The target was a GNAT family acetyltransferase from Pseudomonadota.

Target sequence: MKITFVHLTESHFSLLLKWLEEKHVKTWWDPDVHWTDELIFKKYADYVKGYKLAHGTPKPIYPYIICVDEKPIGYIQLYNAHDFLRSKSLQGLPQCLAAFDVLIGEPDFLKRGIGTSAITIFLNQYATSYTHIFVDPESSNVAAIRAYEKAGFQKLGLQPDTNELWMIKQTHT

Starting minibinder sequence: DRQREIRARIHQKLKYLLDWYADILTEAESQAVLAAGERGQALVPLFPDSVSEDEVVDEGYAVVLSPLEAILRAKAAQ

Modelled complex:
């Protein structure tokens, strides 16, 4: 079993639409959106070009399809945590900080440790220029939290008046 | 407690909303949306326990929609 990553292309958009409407994904990934081909293009077309606009300014984003034995099974995106506005300030966290978001889209690939392996391999390959990596899963997403802990993330704590559980990992030291 | 959980749910909906519009909102506009969200959260104690949590979440979140709509209309006119 070999885990590889392919940069997002427009040819992946129908697959991404399928995944984002799967119940196990939709619960955690833009749950209020009713996805269509138009909405996928509206949100992800700039990601294919390597950026997401922040107040009209392009900021880098690194979107990848997760493949197992060359089969697309999920999606992961990496970015500088400080490039995008957040509802809670990241003050006090390291300045050289990556964030990522991940989904396993194909149901047959859930509960096989693939999420933990994909995260570990991806971060070791693509996040090497950052000192730390940050995630903020919902506190009720026990499966994601467990996968992040197995990938070496440590809990920082539940943010006040939120369901945000902040977690962090050092990249190499 | 029930009120804290409802405020947390309103906050989560705000996060998704801000992420969705991150490409076009200025920092000031984003802060205005967050402030509206805080006003929506401040309504939570005013609802009797007979009103469902889902309904209270929806009512608190709805406070955000009018300011957001005004911002989006102003941008479309440019």
């Amino acid at each position: 079993m070999k885990i590889t990553f392919v940069h997002l292309t427009e040819s992946h958009f129908s697959l991404l639409l399928k995944w984002l409407e799967e119940k196990h994904v939709k619960t955690w990934w833009d749950p209020d959106v009713h996805w269509t081909d138009e909405l996928i293009f509206k949100k992800y077309a700039d990601y294919v070009k390597g950026y997401k606009l922040a107040h009209g300014t392009p900021k880098p984003i690194y979107p990848y399809i997760i493949c197992v034995d060359e089969k697309p099974i999920g999606y992961i995106q990496l970015y500088n945590a400080h490039d995008f506005l957040r509802s809670k300030s990241l003050q006090g966290l390291p300045q050289c900080l990556a964030a990522f978001d991940v989904l396993i889209g194909e149901p047959d690939f859930l509960k096989r440790g693939i999420g933990t392996s994909a995260i570990t391999i991806f971060l070791n390959q693509y996040a090497t220029s950052y000192t730390h990596i940050f995630v903020d899963p919902e506190s009720s997403n026990v499966a994601a939290i467990r996968a992040y802990e197995k990938a070496g993330f440590q809990k920082l704590g539940l943010q006040p008046d939120t369901n945000e559980l902040w977690m962090i990992k050092q990249t190499h030291t | 407690d029930r009120q804290r959980e409802i405020r947390a749910r309103i906050h989560q909906k705000l996060k998704y909303l801000l992420d969705w519009y991150a490409d076009i909102l200025t920092e000031a506009e984003s802060q205005a949306v967050l402030a509206a969200g805080e006003r929506g959260q401040a309504l939570v104690p005013l609802f009797p326990d007979s009103v469902s949590e889902d309904e209270v979440v929806d009512e608190g979140y709805a406070v955000v929609l009018s300011p957001l709509e005004a911002i989006l209309r102003a941008k479309a006119a440019q």

Nothing was measured at the bench; all structures and effects on binding are a model's predictions.

The first trial was Q41R, on the binder's second helix, where Q41 only grazed target D161. Of the starting design and the variant, the better predicted binder was the variant. R41 formed a salt bridge with D161 and a hydrogen bond to its backbone. A longer, positive side chain presumably suited that acidic spot enough to offset contacts lost with target S87 and E138. This variant became the template, meaning the best design so far, on which further mutations were made.

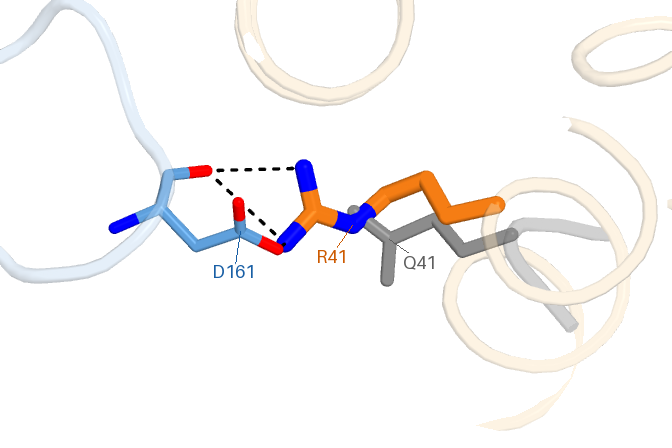
Q41R beside target D161, with the old side chain in gray, the new one in orange and target residues in blue. Throughout, dashed lines are the polar contacts of just the one model drawn; the text follows the consensus of the predictions, so the two can differ.

Trial 2 was R4Q+Y16L, both on the first helix. Binder R4 had hydrogen-bonded to the backbone of target T162, while Y16 lay against target D30 and P31 and hydrogen-bonded to E138 and the W28 backbone. Engineered into the template, the pair was predicted to loosen binding. The binder shifted, placing Q4 against target N163 and L16 against target V33 and K43. Lost hydrogen bonds may have contributed, though neither mutation was tested alone. The template stayed.

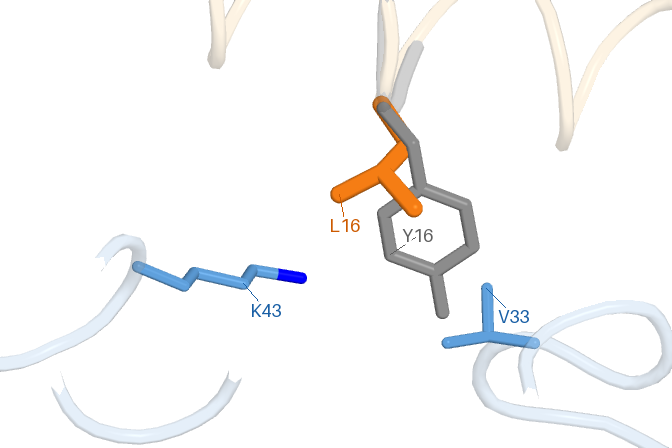
Y16L with target V33 and K43, the old binder overlaid on the new pose.

Trial 3 was H11N+Y16M+L25W. Binder H11 had hydrogen-bonded to target S87 and E164 and rested on T162, Y16 had the same partners as before, and loop residue L25 brushed target H55. Per the model, the combination probably enhanced recognition. N11 kept the histidine's contacts, M16 only skimmed target D30, D32 and V33, and the W25 backbone hydrogen-bonded to target H55. Binder Q12 also regained a hydrogen bond to target E138. No one mutation could be credited, but the tyrosine's bonds were apparently dispensable here. All three were carried forward.

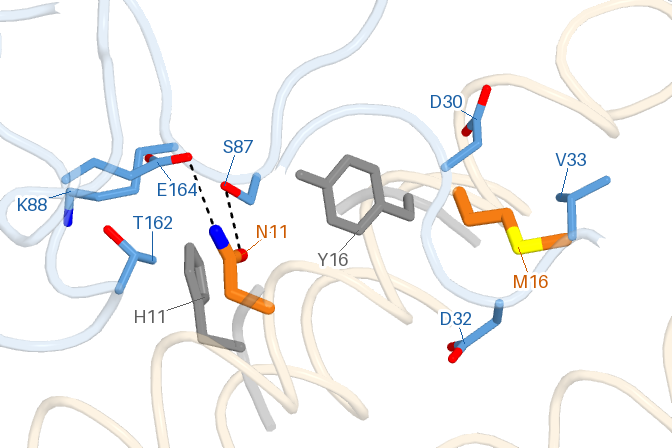
H11N and Y16M with target D30, D32, V33, S87, T162 and E164.

Trial 4 was A8P+D23A+R41E. Binder A8 had touched target N163, D23 lay on target L53 and shared a backbone hydrogen bond with G56, and R41 held target D161. Between template and variant, the template was by far the better predicted binder, and it was kept. The variant could not be placed reliably. Proline tends to disrupt helices, and a glutamate would be expected to repel D161, so there was more than one suspect.

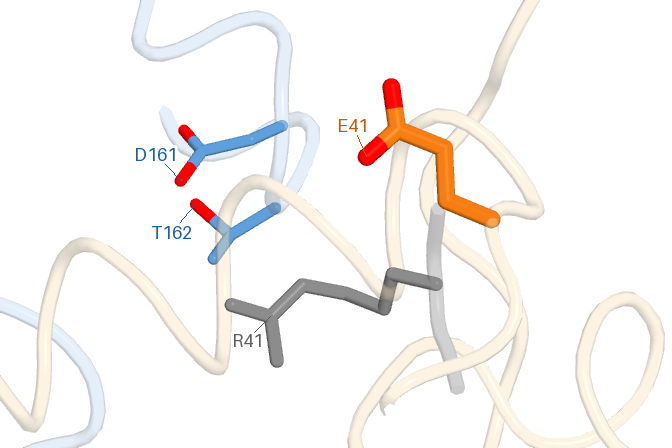
R41E with target D161 and T162, the variant overlaid on the earlier pose.

Trial 5 was Q12R, on the first helix. The glutamine had touched target P31 and hydrogen-bonded to E138 and the T27 backbone. Built into the template, the mutation tightened predicted binding. R12 lay against target W28 and P31 and formed a salt bridge with E138. Arginine probably fitted because its long stem could cover nonpolar surface while its tip paired with the carboxylate. It joined the template.

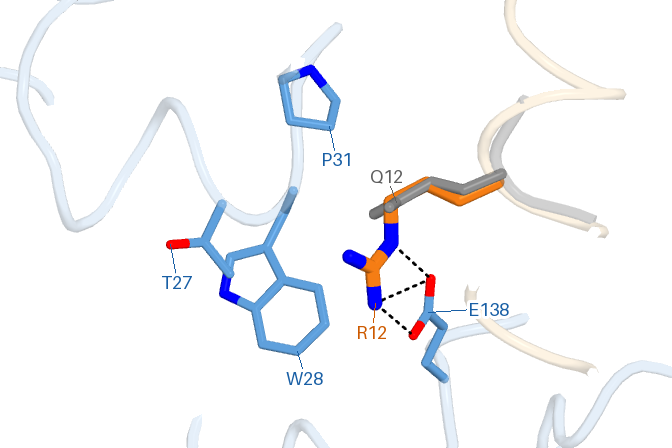
Q12R with target T27, W28, P31 and E138.

Trial 6 was E5R+A22L+R73A. Binder E5 had grazed target N163, A22 shared a backbone hydrogen bond with target H55, and R73, on the third helix, had no lasting contact. According to the model, the set probably impaired recognition severely. No dependable binding arrangement emerged, so the contacts could not say which mutation mattered. None was kept.

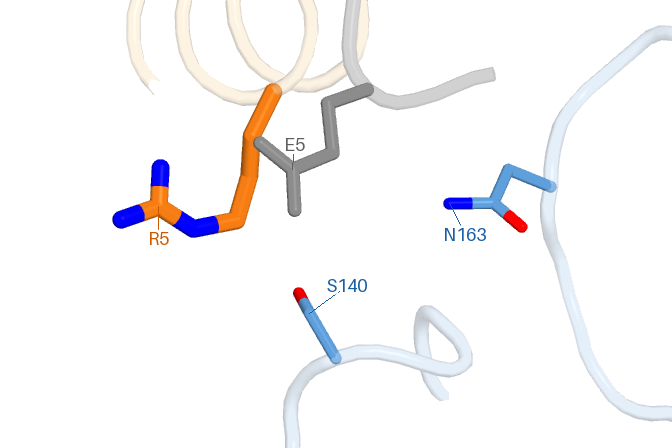
E5R with target S140 and N163, the variant overlaid on the earlier pose.

Trial 7 was A22L alone, near the end of the first helix, where alanine made that backbone bond to target H55. Of the two designs, the template was the better predicted binder by a wide margin, and it stayed. The variant again had no reliable placement, so this mutation could have sufficed to sink the previous trial. Leucine's bulk may have prevented the close approach that the two backbones needed.

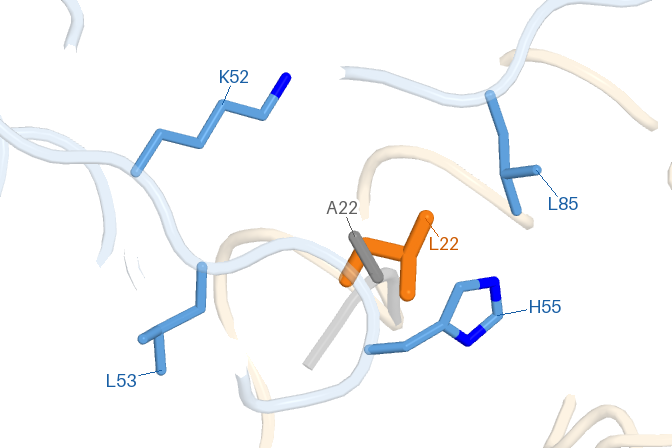
A22L with target K52, L53, H55 and L85.

Trial 8 was R12Q+R41Q, restoring two original glutamines where the arginines had formed salt bridges with target E138 and D161, respectively. Put into the template, the reversions greatly loosened predicted binding and were discarded. The model could not settle on a complex. Losing both charge pairs was a plausible cause, consistent with each arginine having helped when introduced alone.

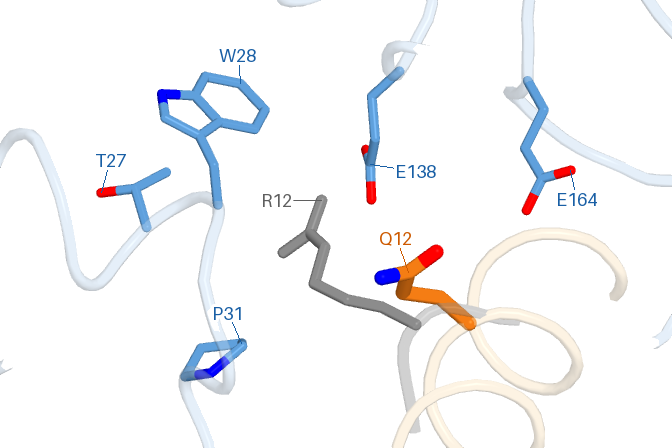
R12Q with target T27, W28, P31, E138 and E164.

Trial 9 was R4Q+N11H+W20R, all on the first helix. Binder R4 had rested on target L158 and N163, and N11 hydrogen-bonded to target S87 and E164. Binder W20 nestled against target V33, W35, L39 and K43 and hydrogen-bonded to D30. Per the model, these mutations probably weakened recognition drastically. The binder's position became uncertain, leaving no trustworthy contacts to separate their effects, and the template was unchanged.

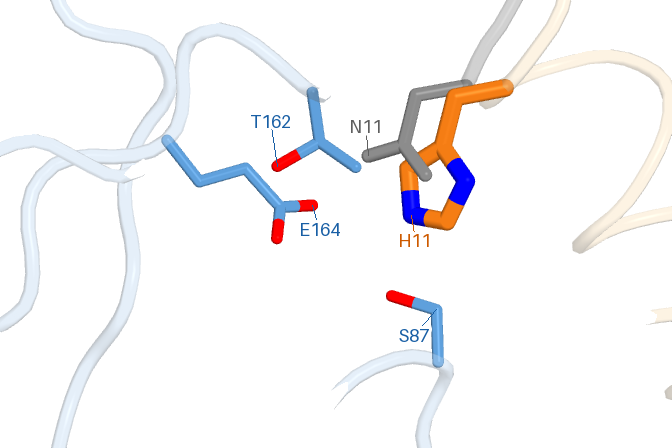
N11H with target S87, T162 and E164.

Trial 10 was W20R by itself, replacing the tryptophan on that largely hydrophobic target patch. Of template and variant, the far better predicted binder was the template, which was retained. R20 found no consistent partner, and nearby binder D19 and D23 lost backbone hydrogen bonds with target K52 and G56. The broad indole ring probably anchored this end of the helix, a job ill suited to a flexible positive side chain next to target K43.

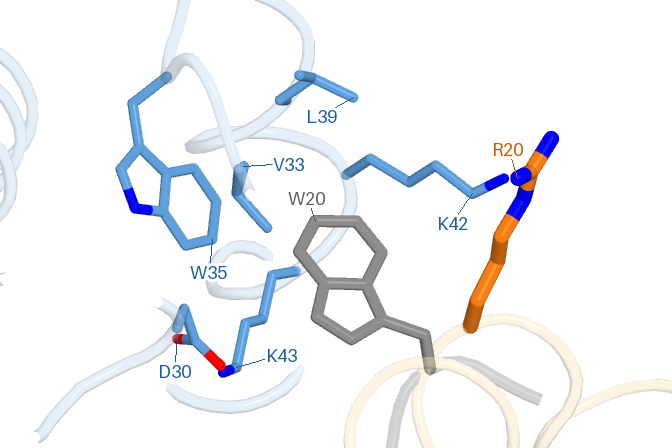
W20R with target D30, V33, W35, L39, K42 and K43.

Trial 11 was K13R+R41D. Binder K13 had formed a salt bridge with target D32, while R41 paired with target D161 and leaned on T162. Introduced into the template, the pair was predicted to loosen binding sharply and was dropped. There was no credible complex to inspect. K13R conserved its charge, whereas R41D set one aspartate opposite another, making it the likelier, though unproven, cause.

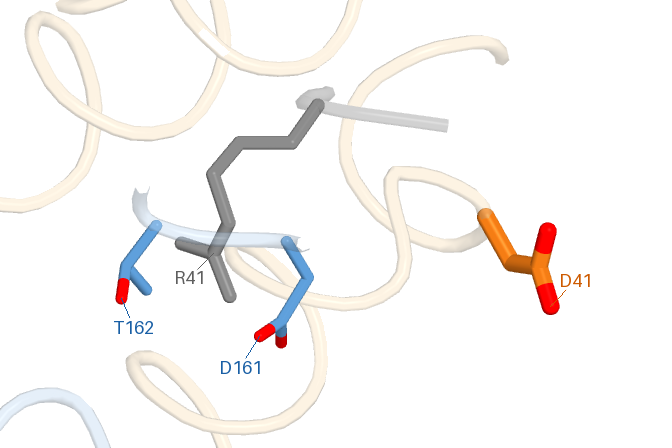
R41D with target D161 and T162, the variant overlaid on the earlier pose.

Trial 12 was R7N+N11Q+A22K. Binder R7 had lain on target D161 and hydrogen-bonded to the P160 backbone, N11 bridged target S87 and E164, and A22 bonded to the backbone of target H55. By the model's account, recognition probably suffered badly, so the template stood. The variant took up no well-defined position. Shorter reach at binder position 7, altered geometry at 11 or crowding at 22 could each have contributed.

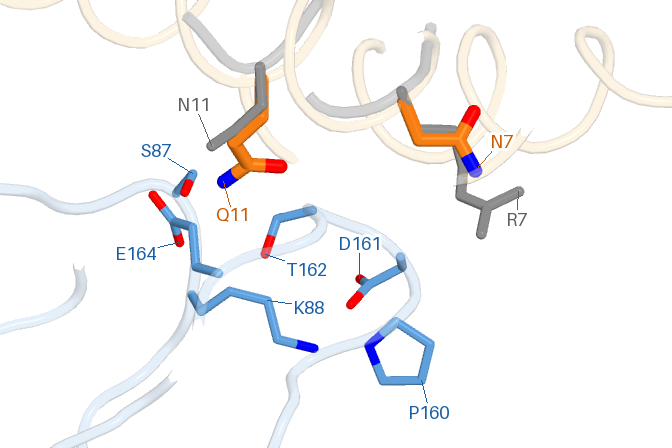
N11Q and R7N with target S87, P160, D161, T162 and E164, the variant overlaid on the earlier pose.

Trial 13 was S30E+L34F+R41Q, all on the second helix. Binder S30 had skimmed target H55 and L85, L34 sat against target L85 and S87, and R41 engaged target D161 and T162. Of the two, the template was much the better predicted binder and remained in place. The variant's docking was unresolved. It lacked an arginine that had helped earlier, so the larger side chains at 30 and 34 could not be judged separately.

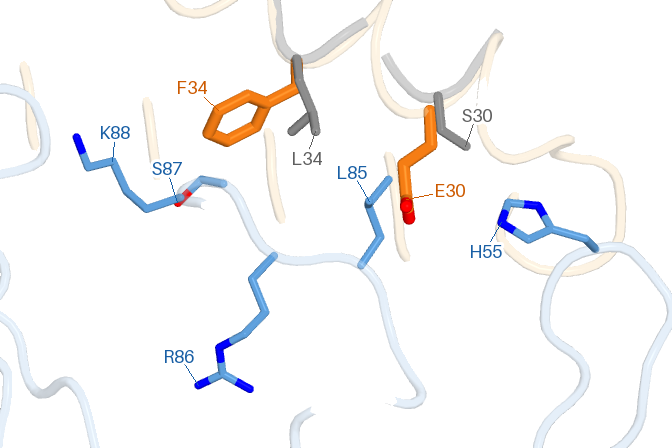
L34F and S30E with target H55, L85, R86, S87 and K88, the variant overlaid on the earlier pose.

Trial 14 was A22T+E59A. Binder A22 had its backbone bond to target H55, and E59, on the third helix, had no persistent target contact. Engineered into the template, the pair tightened predicted binding, and both were carried forward. T22 kept the backbone bond, and A59 stayed out of the interface. Binder S30 gained a hydrogen bond to target H55 as binder W25 lost its own, while binder E5 and R4 picked up target N163 and P160. Compact threonine may have fitted where leucine did not, but the contacts did not reveal which mutation brought the gain.

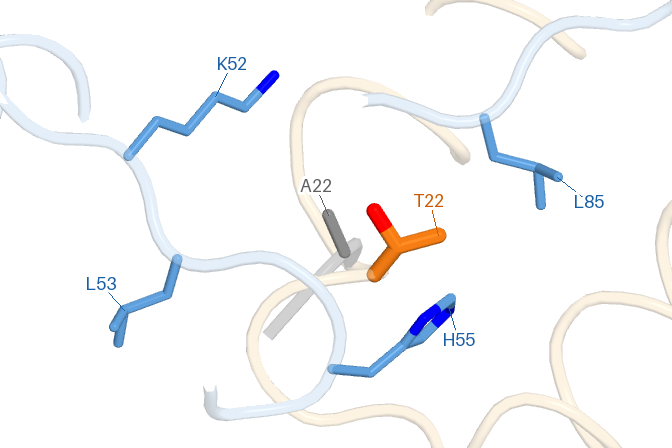
A22T with target K52, L53, H55 and L85.

Trial 15 was N11V+R12I. Binder N11 had hydrogen-bonded to target S87 and E164 and touched T162, and R12 paired with target E138. Per the model, the pair probably impaired recognition greatly. V11 still touched target T162 and I12 lay on target P31, but their polar links were gone. This site seemingly needed more than nonpolar contact, and two adjacent beta-branched residues may also have strained the helix. Neither was kept.

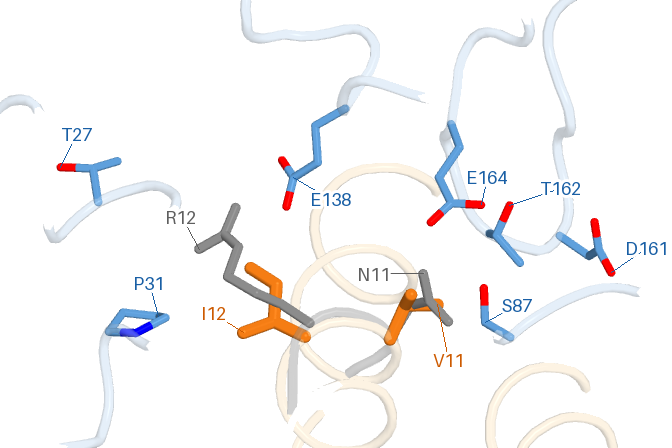
N11V and R12I with target P31, S87, E138, T162 and E164.

Trial 16 was K15F, midway along the first helix, where the lysine had formed a salt bridge with target E164. Between the two designs, the prediction strongly favored the template, which stayed. F15 settled against target L85 and R86, but the salt bridge vanished, as did the hydrogen bond from binder N11 to E164. The new aromatic contacts probably could not repay stripping that carboxylate of both partners.

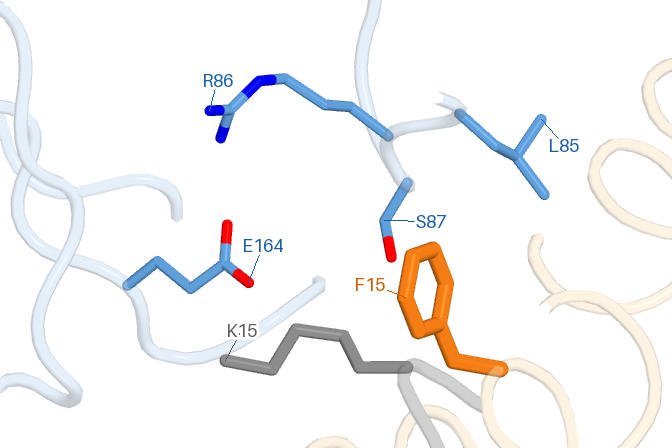
K15F with target L85, R86, S87 and E164.

Trial 17 was R4I+D19P. Binder R4 had lain across target L158, P160 and N163. Binder D19, although close to the like-charged target D30, had formed salt bridges with target K43 and K52 and a backbone hydrogen bond to K52. Placed in the template, these mutations loosened predicted binding greatly and were rejected. I4 touched only target N163, and P19 merely grazed target K52. Lost salt bridges and a proline within the helix were likely causes, though R4I may have shared the blame.

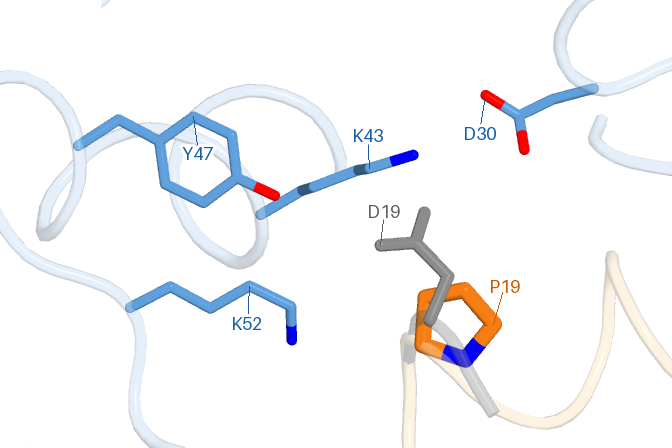
D19P with target D30, K43, Y47 and K52.

The best design overall came from trial 14 and carried H11N+Q12R+Y16M+A22T+L25W+Q41R+E59A. It was predicted to bind far better than the start, with a confidently modelled interface.

Final sequence: DRQREIRARINRKLKMLLDWYTDIWTEAESQAVLAAGERGRALVPLFPDSVSEDEVVDAGYAVVLSPLEAILRAKAAQ

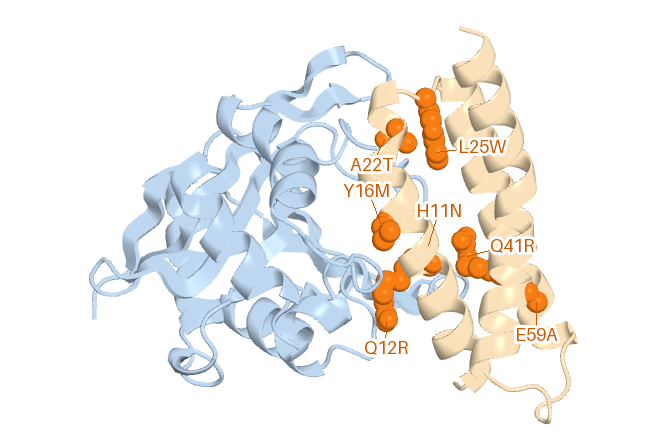
The final complex, with the target in pale blue, the binder in pale orange and side chains that differ from the start as orange spheres.

For this target, the predictions favored a binder whose first helix carried most of the interface, supported by the second, with positive side chains facing the target's acids. The clearest cases were binder R12 against target E138, R41 against target D161 and K15 against target E164, each backed by a single mutation. They also favored a large aromatic, binder W20, on the target's V33, W35 and L39 patch, and a compact alanine or threonine at binder position 22 beside target H55. With less certainty, since these changed only in combinations, they favored a hydrogen-bonding asparagine at binder position 11 and an aspartate at 19 facing target K43 and K52.

The predictions argued against trading binder W20 for a positive charge, K15 for an aromatic ring, or the small residue at 22 for a bulky one. Combined mutations also suggested avoiding acids at binder position 41, nonpolar replacements at 11 and 12, and proline within the first helix.